# Side-chain preferences of a nanobody against a DUF1027 protein

The starting design was a 118-residue nanobody, modelled with all three complementarity-determining regions (CDRs) and part of its framework against a DUF1027 domain-containing protein from Bacilli.

Target: MTEPANSAETLHTPAHRVVQLKEDLIQIDDVSYQVVTNHKDGFQADALGDSFVTLLSKYDYIVGDWGFDQLRLRGFYADGHRHANRDQYISTLADYLYEFCNFGCAYFVLAKVPMTPGQQLN

Starting design: QWQLVESGGGLVQAGGSLRLSCTASGFTSWIIFMGWYRQTAGNEREWVAIIFGTGYASYADSVKGRFTISRDNAKNTVYLQMNSLKPEDTAVYYCATLGYDPGGGLSWGQGTPVTVSS

Numbering is sequential along each chain and follows no antibody scheme; residues belong to the binder unless marked as the target's. All structures and effects on binding were computed rather than measured.

CDR2 lay on the target's strands, with Phe52, Thr54 and Tyr56 gathered around target Val36. Ile32 and Phe33 of CDR1, with Leu98, Tyr100, Pro102 and Leu106 of CDR3, covered the loop and helix spanning target Ile90 to Tyr98. Framework residues Tyr37 and Trp47 met the loop carrying target Asp79.

## 1. F52M and Y100W

F52M replaced a ring resting on target Val36 and Tyr61. Y100W enlarged one that touched target Leu97, Phe103 and Tyr107 and hydrogen-bonded to the backbone of target Gly104. The predicted effect on binding was strongly negative, and the starting design remained the current lead. The variant could not be placed reliably, and neither edit could be singled out.

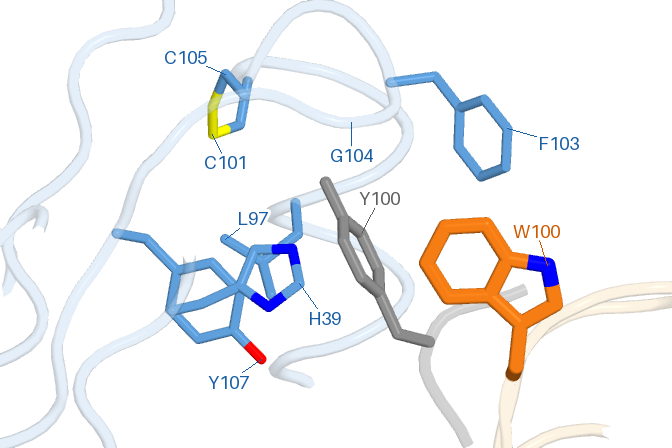
Y100W laid onto the earlier pose near target Leu97, Phe103 and Tyr107, with the old side chain gray, the new one orange and target residues blue. The close-ups each come from a single predicted structure, whose polar contacts are dashed; the text follows the consensus of the predictions, so the two can differ.

## 2. F52V

F52V put a short, branched side chain where phenylalanine met target Val36 and Tyr61. Predicted binding under this edit was severely impaired, and it was dropped. No dependable binding mode emerged; valine probably could not span the surface covered by the flat ring.

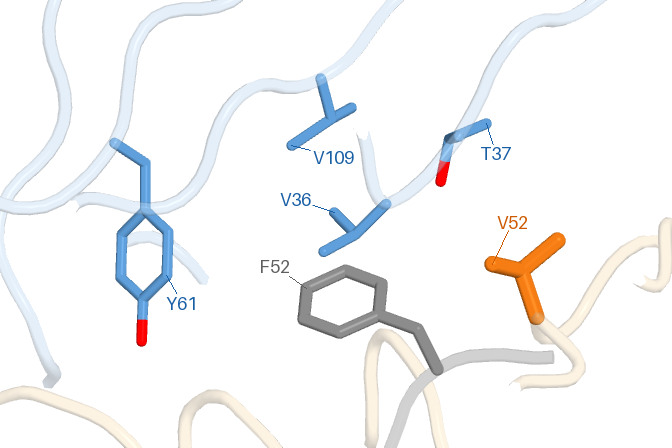
F52V beside target Val36, Thr37, Tyr61 and Val109.

## 3. P102S

P102S removed a CDR3 proline that lay against target Tyr98 and Phe103. With it, the binder was predicted to hold the target more firmly, and the variant became the current lead. Ser102 made no consistent target contact, so contacts did not explain the gain, although releasing proline's backbone constraint may have helped the loop settle.

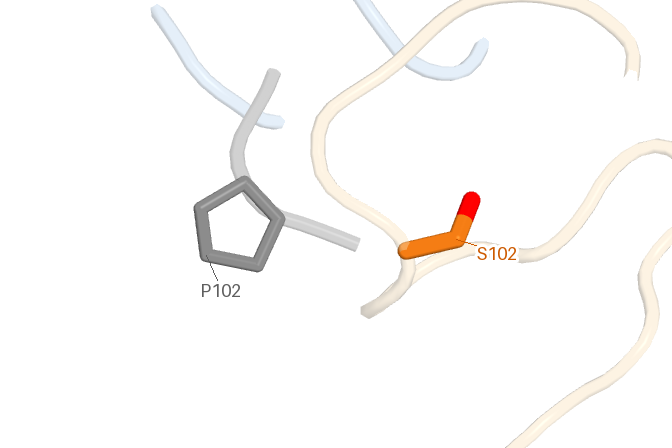
P102S with the old binder laid onto the new pose and no target residue near enough to draw.

## 4. W30S and G105R

W30S removed a CDR1 ring from target His39, while G105R added a long, charged side chain where glycine grazed target Ala94 and Asp95. The computed effect on binding was strongly negative, and both were discarded. No reliable complex was obtained. Lost packing or crowding at the helix could each have been responsible.

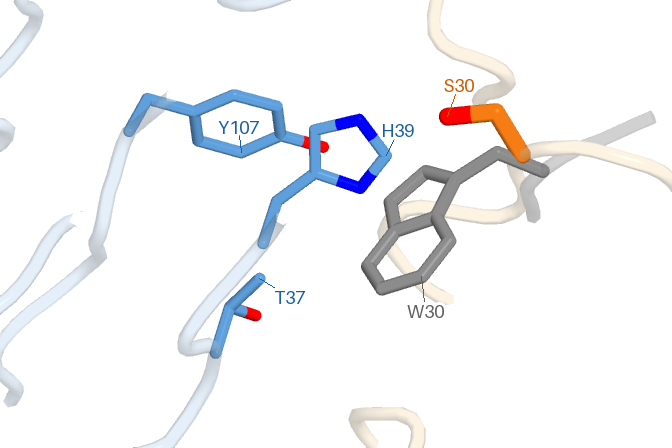
W30S beside target Thr37, His39 and Tyr107.

## 5. F52Y and G104K

F52Y added a hydroxyl to the ring on target Val36 and Tyr61, and G104K replaced a CDR3 glycine that skimmed target Ala94 and Asp95. Modelled binding under the pair was greatly impaired, leaving the current lead unchanged. The binder's placement became uncertain. Burying a hydroxyl may have been costly, or the loop may have needed glycine's flexibility.

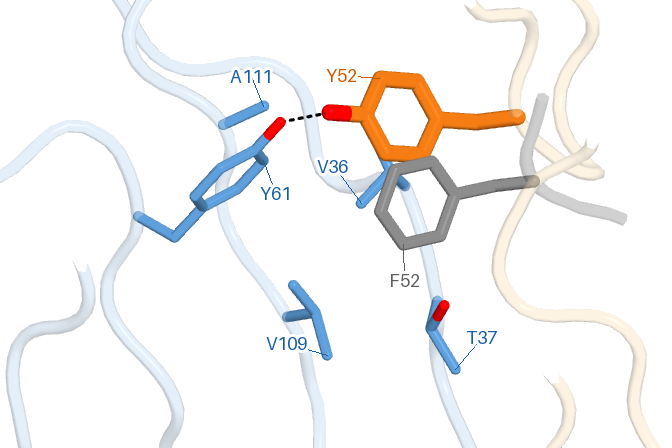
F52Y among target Val36, Tyr61, Val109 and Ala111.

## 6. L98M

L98M exchanged the branched CDR3 leucine on target Ser91 and Ala94 for a more flexible chain. With methionine, the binder was expected to hold the target far less firmly, so leucine stayed. No convincing arrangement was found, suggesting that this site required a particular shape as well as hydrophobicity.

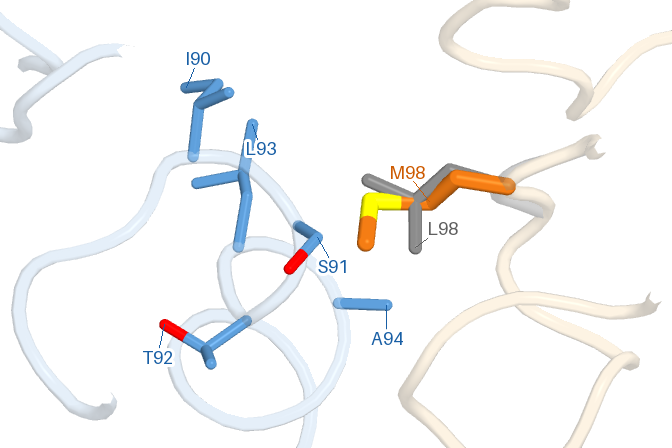
L98M against target Ile90, Ser91, Leu93 and Ala94.

## 7. G99D and G103R

G99D and G103R placed charges at two CDR3 glycines that lightly touched target Ala94 and Asp95, respectively. Their predicted effect on binding was positive, and both entered the current lead.

Asp99 remained marginal, whereas Arg103 formed a salt bridge with target Asp95, hydrogen-bonded to the backbone of target Ala94 and leaned on target Tyr98. Ile32 gained packing on target Ala94, and the binder's Gly104 backbone bonded to target Asp95, while Tyr100 lost its contacts with target Gly104. Arginine plausibly suited this acidic and aromatic helix face, though the edits were not separated.

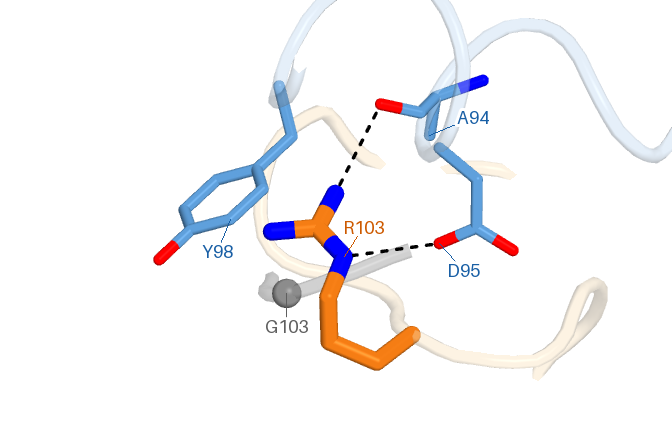
G103R beside target Ala94, Asp95 and Tyr98.

## 8. T54Y

T54Y enlarged a CDR2 threonine that touched target Val36 and hydrogen-bonded to its backbone. Binding under this edit was predicted to be severely impaired, and it was rejected. The complex was poorly defined, probably because tyrosine was too bulky to sit so near the strand.

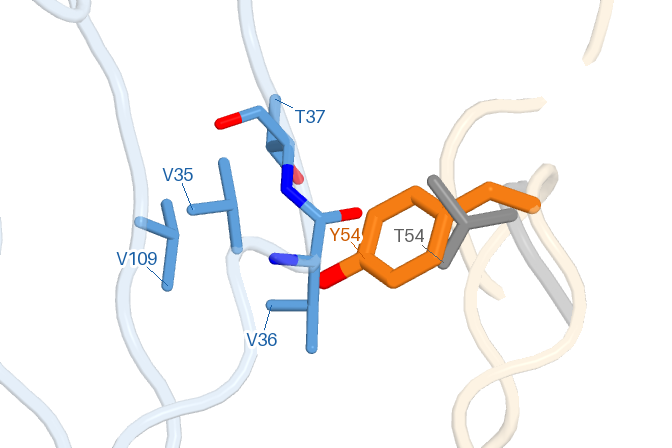
T54Y laid onto the earlier pose beside target Val35, Val36 and Thr37.

## 9. Y100S

Y100S shortened a residue that now rested on target Leu97 and hydrogen-bonded to the backbone of target Cys101. With serine, the modelled binder held the target more firmly, and the edit was kept.

Ser100 only brushed target Ala94. Trp30 gained packing on target Thr37 but lost a hydrogen bond to target Tyr107; Ile32 left target Ala94, and Ser58 lost its bond to target Tyr61. These changes, mostly losses, did not explain the improvement. A smaller residue may have eased the fit of CDR3.

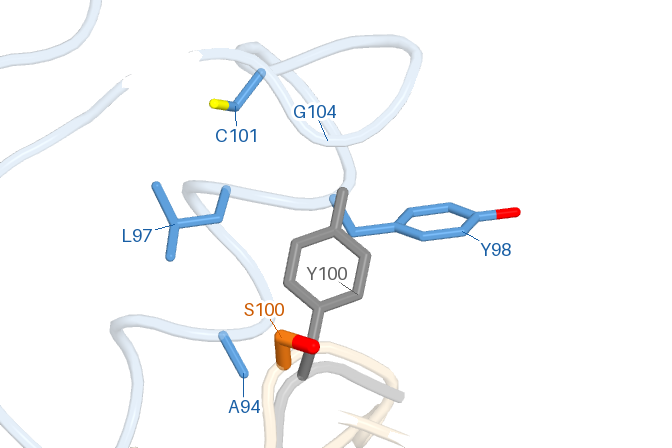
Y100S near target Ala94, Leu97, Tyr98 and Cys101.

## 10. F52M

F52M, now alone, replaced the ring contacting target Val36 and Tyr61. Its computed effect on binding was strongly negative, and phenylalanine was retained. As with valine, no trustworthy placement resulted, implying that an aliphatic chain could not substitute for the rigid aromatic face.

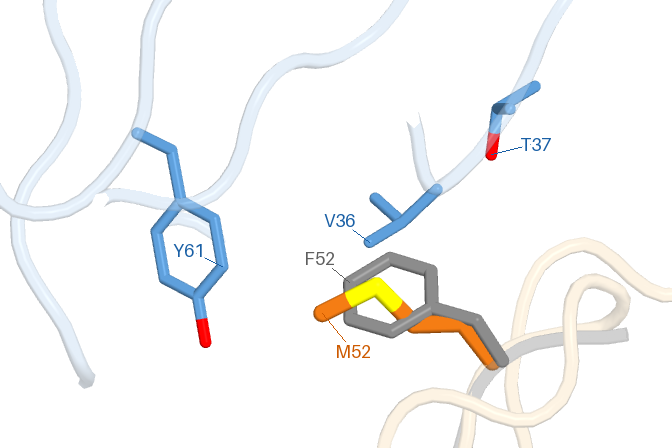
F52M laid onto the earlier pose beside target Val36, Thr37 and Tyr61.

## 11. L98Y

L98Y introduced a phenolic ring where leucine sat on target Ser91 and Ala94. Predicted binding under the edit was greatly impaired, and the current lead stood. The binder had no well-defined position, perhaps because tyrosine overfilled a space that matched leucine.

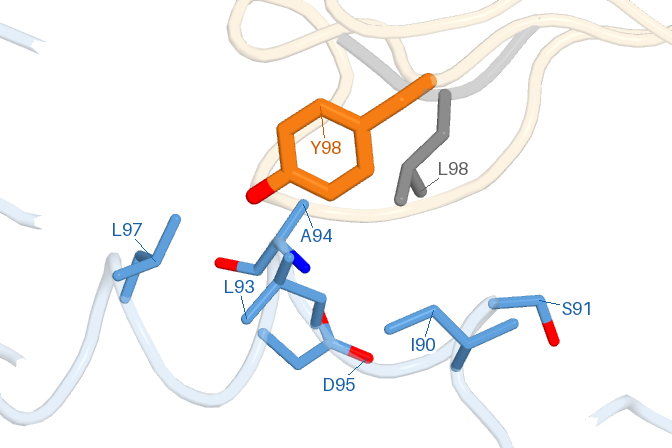
L98Y laid onto the earlier pose near target Ser91, Ala94 and Leu97.

## 12. D99P and R103N

D99P altered a residue grazing target Ala94, and R103N shortened the arginine, whose steady contact by then was with target Tyr98. With both, the binder was predicted to hold the target less firmly, and neither was kept. Pro99 and Asn103 retained those same contacts, which left the decline unexplained; lost charge or a stiffer backbone may have contributed.

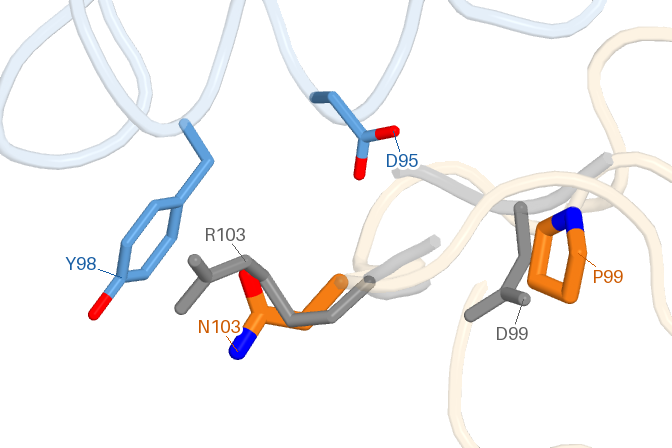
R103N and D99P near target Asp95 and Tyr98.

## 13. L98F and R103S

L98F replaced the leucine on target Ser91 and Ala94, while R103S trimmed the arginine on target Tyr98. The modelled effect on binding was strongly negative, and the pair was set aside. No reliable placement emerged. This resembled the other replacements of Leu98, although losing arginine could have added to the cost.

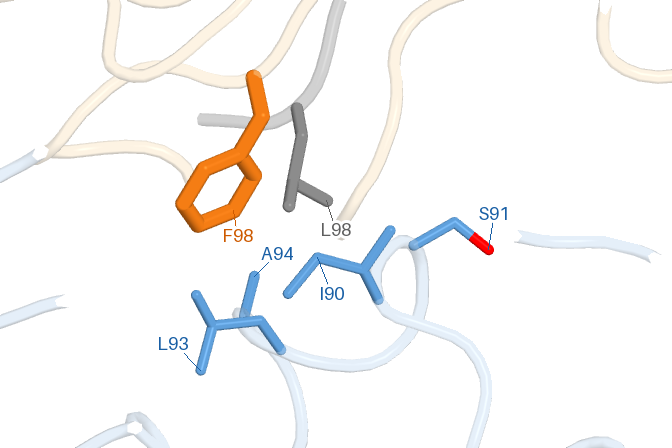
L98F laid onto the earlier pose against target Ile90, Ser91, Leu93 and Ala94.

## 14. W30E and T54S

W30E put a carboxylate where tryptophan lay on target Thr37 and His39, and T54S removed a methyl group from the residue on target Val36. Predicted binding under these edits was improved, and both were carried forward. Glu30 hydrogen-bonded to target His39 and Tyr107, while Ser54 stayed against target Val36. Pairing an acceptor with two polar side chains probably helped, but serine's contribution was not isolated.

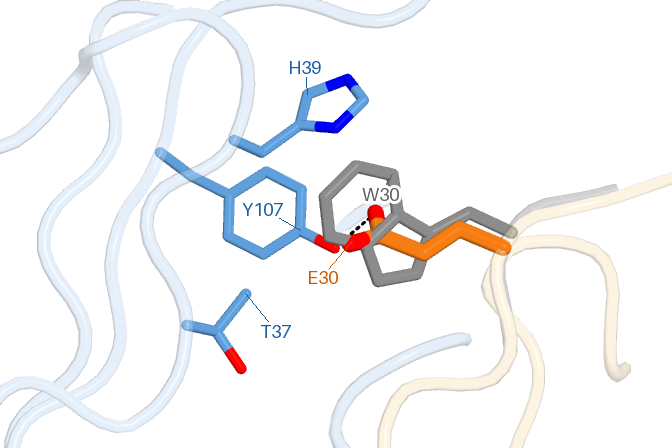
W30E beside target Thr37, His39 and Tyr107.

## 15. R103N

R103N alone exchanged the arginine on target Tyr98 for a short, neutral amide. With it, the binder was expected to hold the target less firmly, so arginine remained. Asn103 still touched target Tyr98, suggesting that arginine's reach, or its charge near target Asp95, added something beyond that contact.

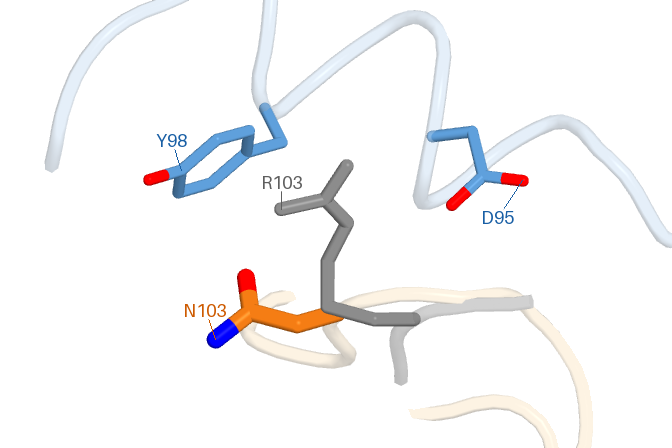
R103N beside target Asp95 and Tyr98.

## 16. S58Y and S102W

S58Y and S102W enlarged two lightly engaged serines, the first near target Tyr61 and the second now near target Ala94 and Asp95. The predicted effect on binding was strongly negative, and both were dropped. Tyr58 reached target Val36 and Ala111, but the binder shifted, Tyr56 lost target Ala111, and Trp102 merely skimmed target Ala94. Bulk at either position may have displaced a better arrangement.

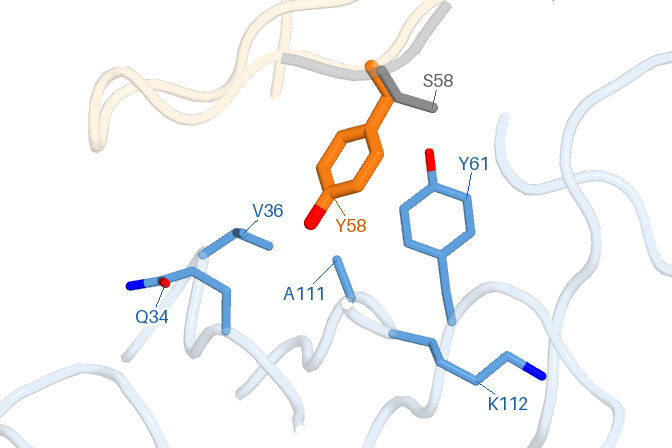
S58Y near target Gln34, Val36, Tyr61 and Ala111.

## 17. L106T

L106T made the CDR3 residue on target Ser91 shorter and more polar. Computed binding under this edit was impaired, and leucine was kept. Thr106 scarcely reached target Ser91, and the packing that Phe33 gained there apparently did not compensate.

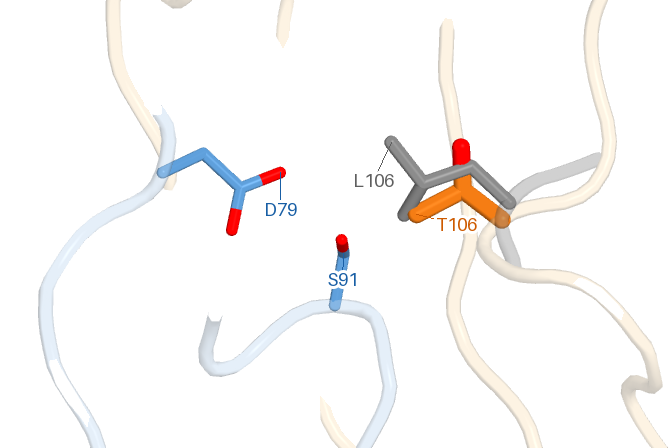
L106T near target Asp79 and Ser91.

## The resulting design and the target's preferences

The best design was variant 14, which carried W30E, T54S, G99D, Y100S, P102S and G103R. It was predicted to bind far better than the start, with a confidently modelled interface.

Final design: QWQLVESGGGLVQAGGSLRLSCTASGFTSEIIFMGWYRQTAGNEREWVAIIFGSGYASYADSVKGRFTISRDNAKNTVYLQMNSLKPEDTAVYYCATLDSDSRGGLSWGQGTPVTVSS

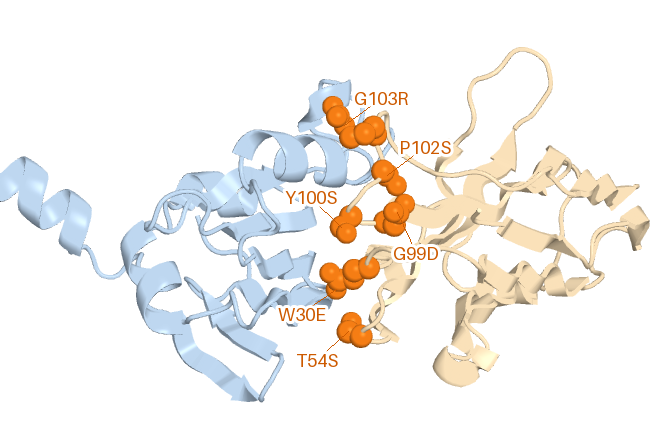
The whole final complex, with the target pale blue, the binder pale orange and side chains differing from the start as orange spheres.

The predictions most clearly favored phenylalanine at position 52, against target Val36 and Tyr61, and leucine at 98, against target Ser91 and Ala94. Every variant replacing either fared far worse. Several unedited, and therefore untested, residues completed the interface: Ile32 and Phe33 on target Leu93 and Ile90, Tyr56 across the strands, Tyr37 and Trp47 on target Asp79 and Ala78, and Glu44 in a salt bridge with target Arg86.

Around this core, the predictions favored arginine over asparagine at 103, leucine over threonine at 106, and serine at 100 and 102, where fewer contacts accompanied better modelled binding. A hydrogen-bonding glutamate at 30 and a small serine at 54 were favored as a pair. The predictions argued against tyrosine's bulk at 54 and, less certainly because the edits came in pairs, against large aromatics at 58 and 102 or long basic side chains in place of the binder's Gly104 and Gly105.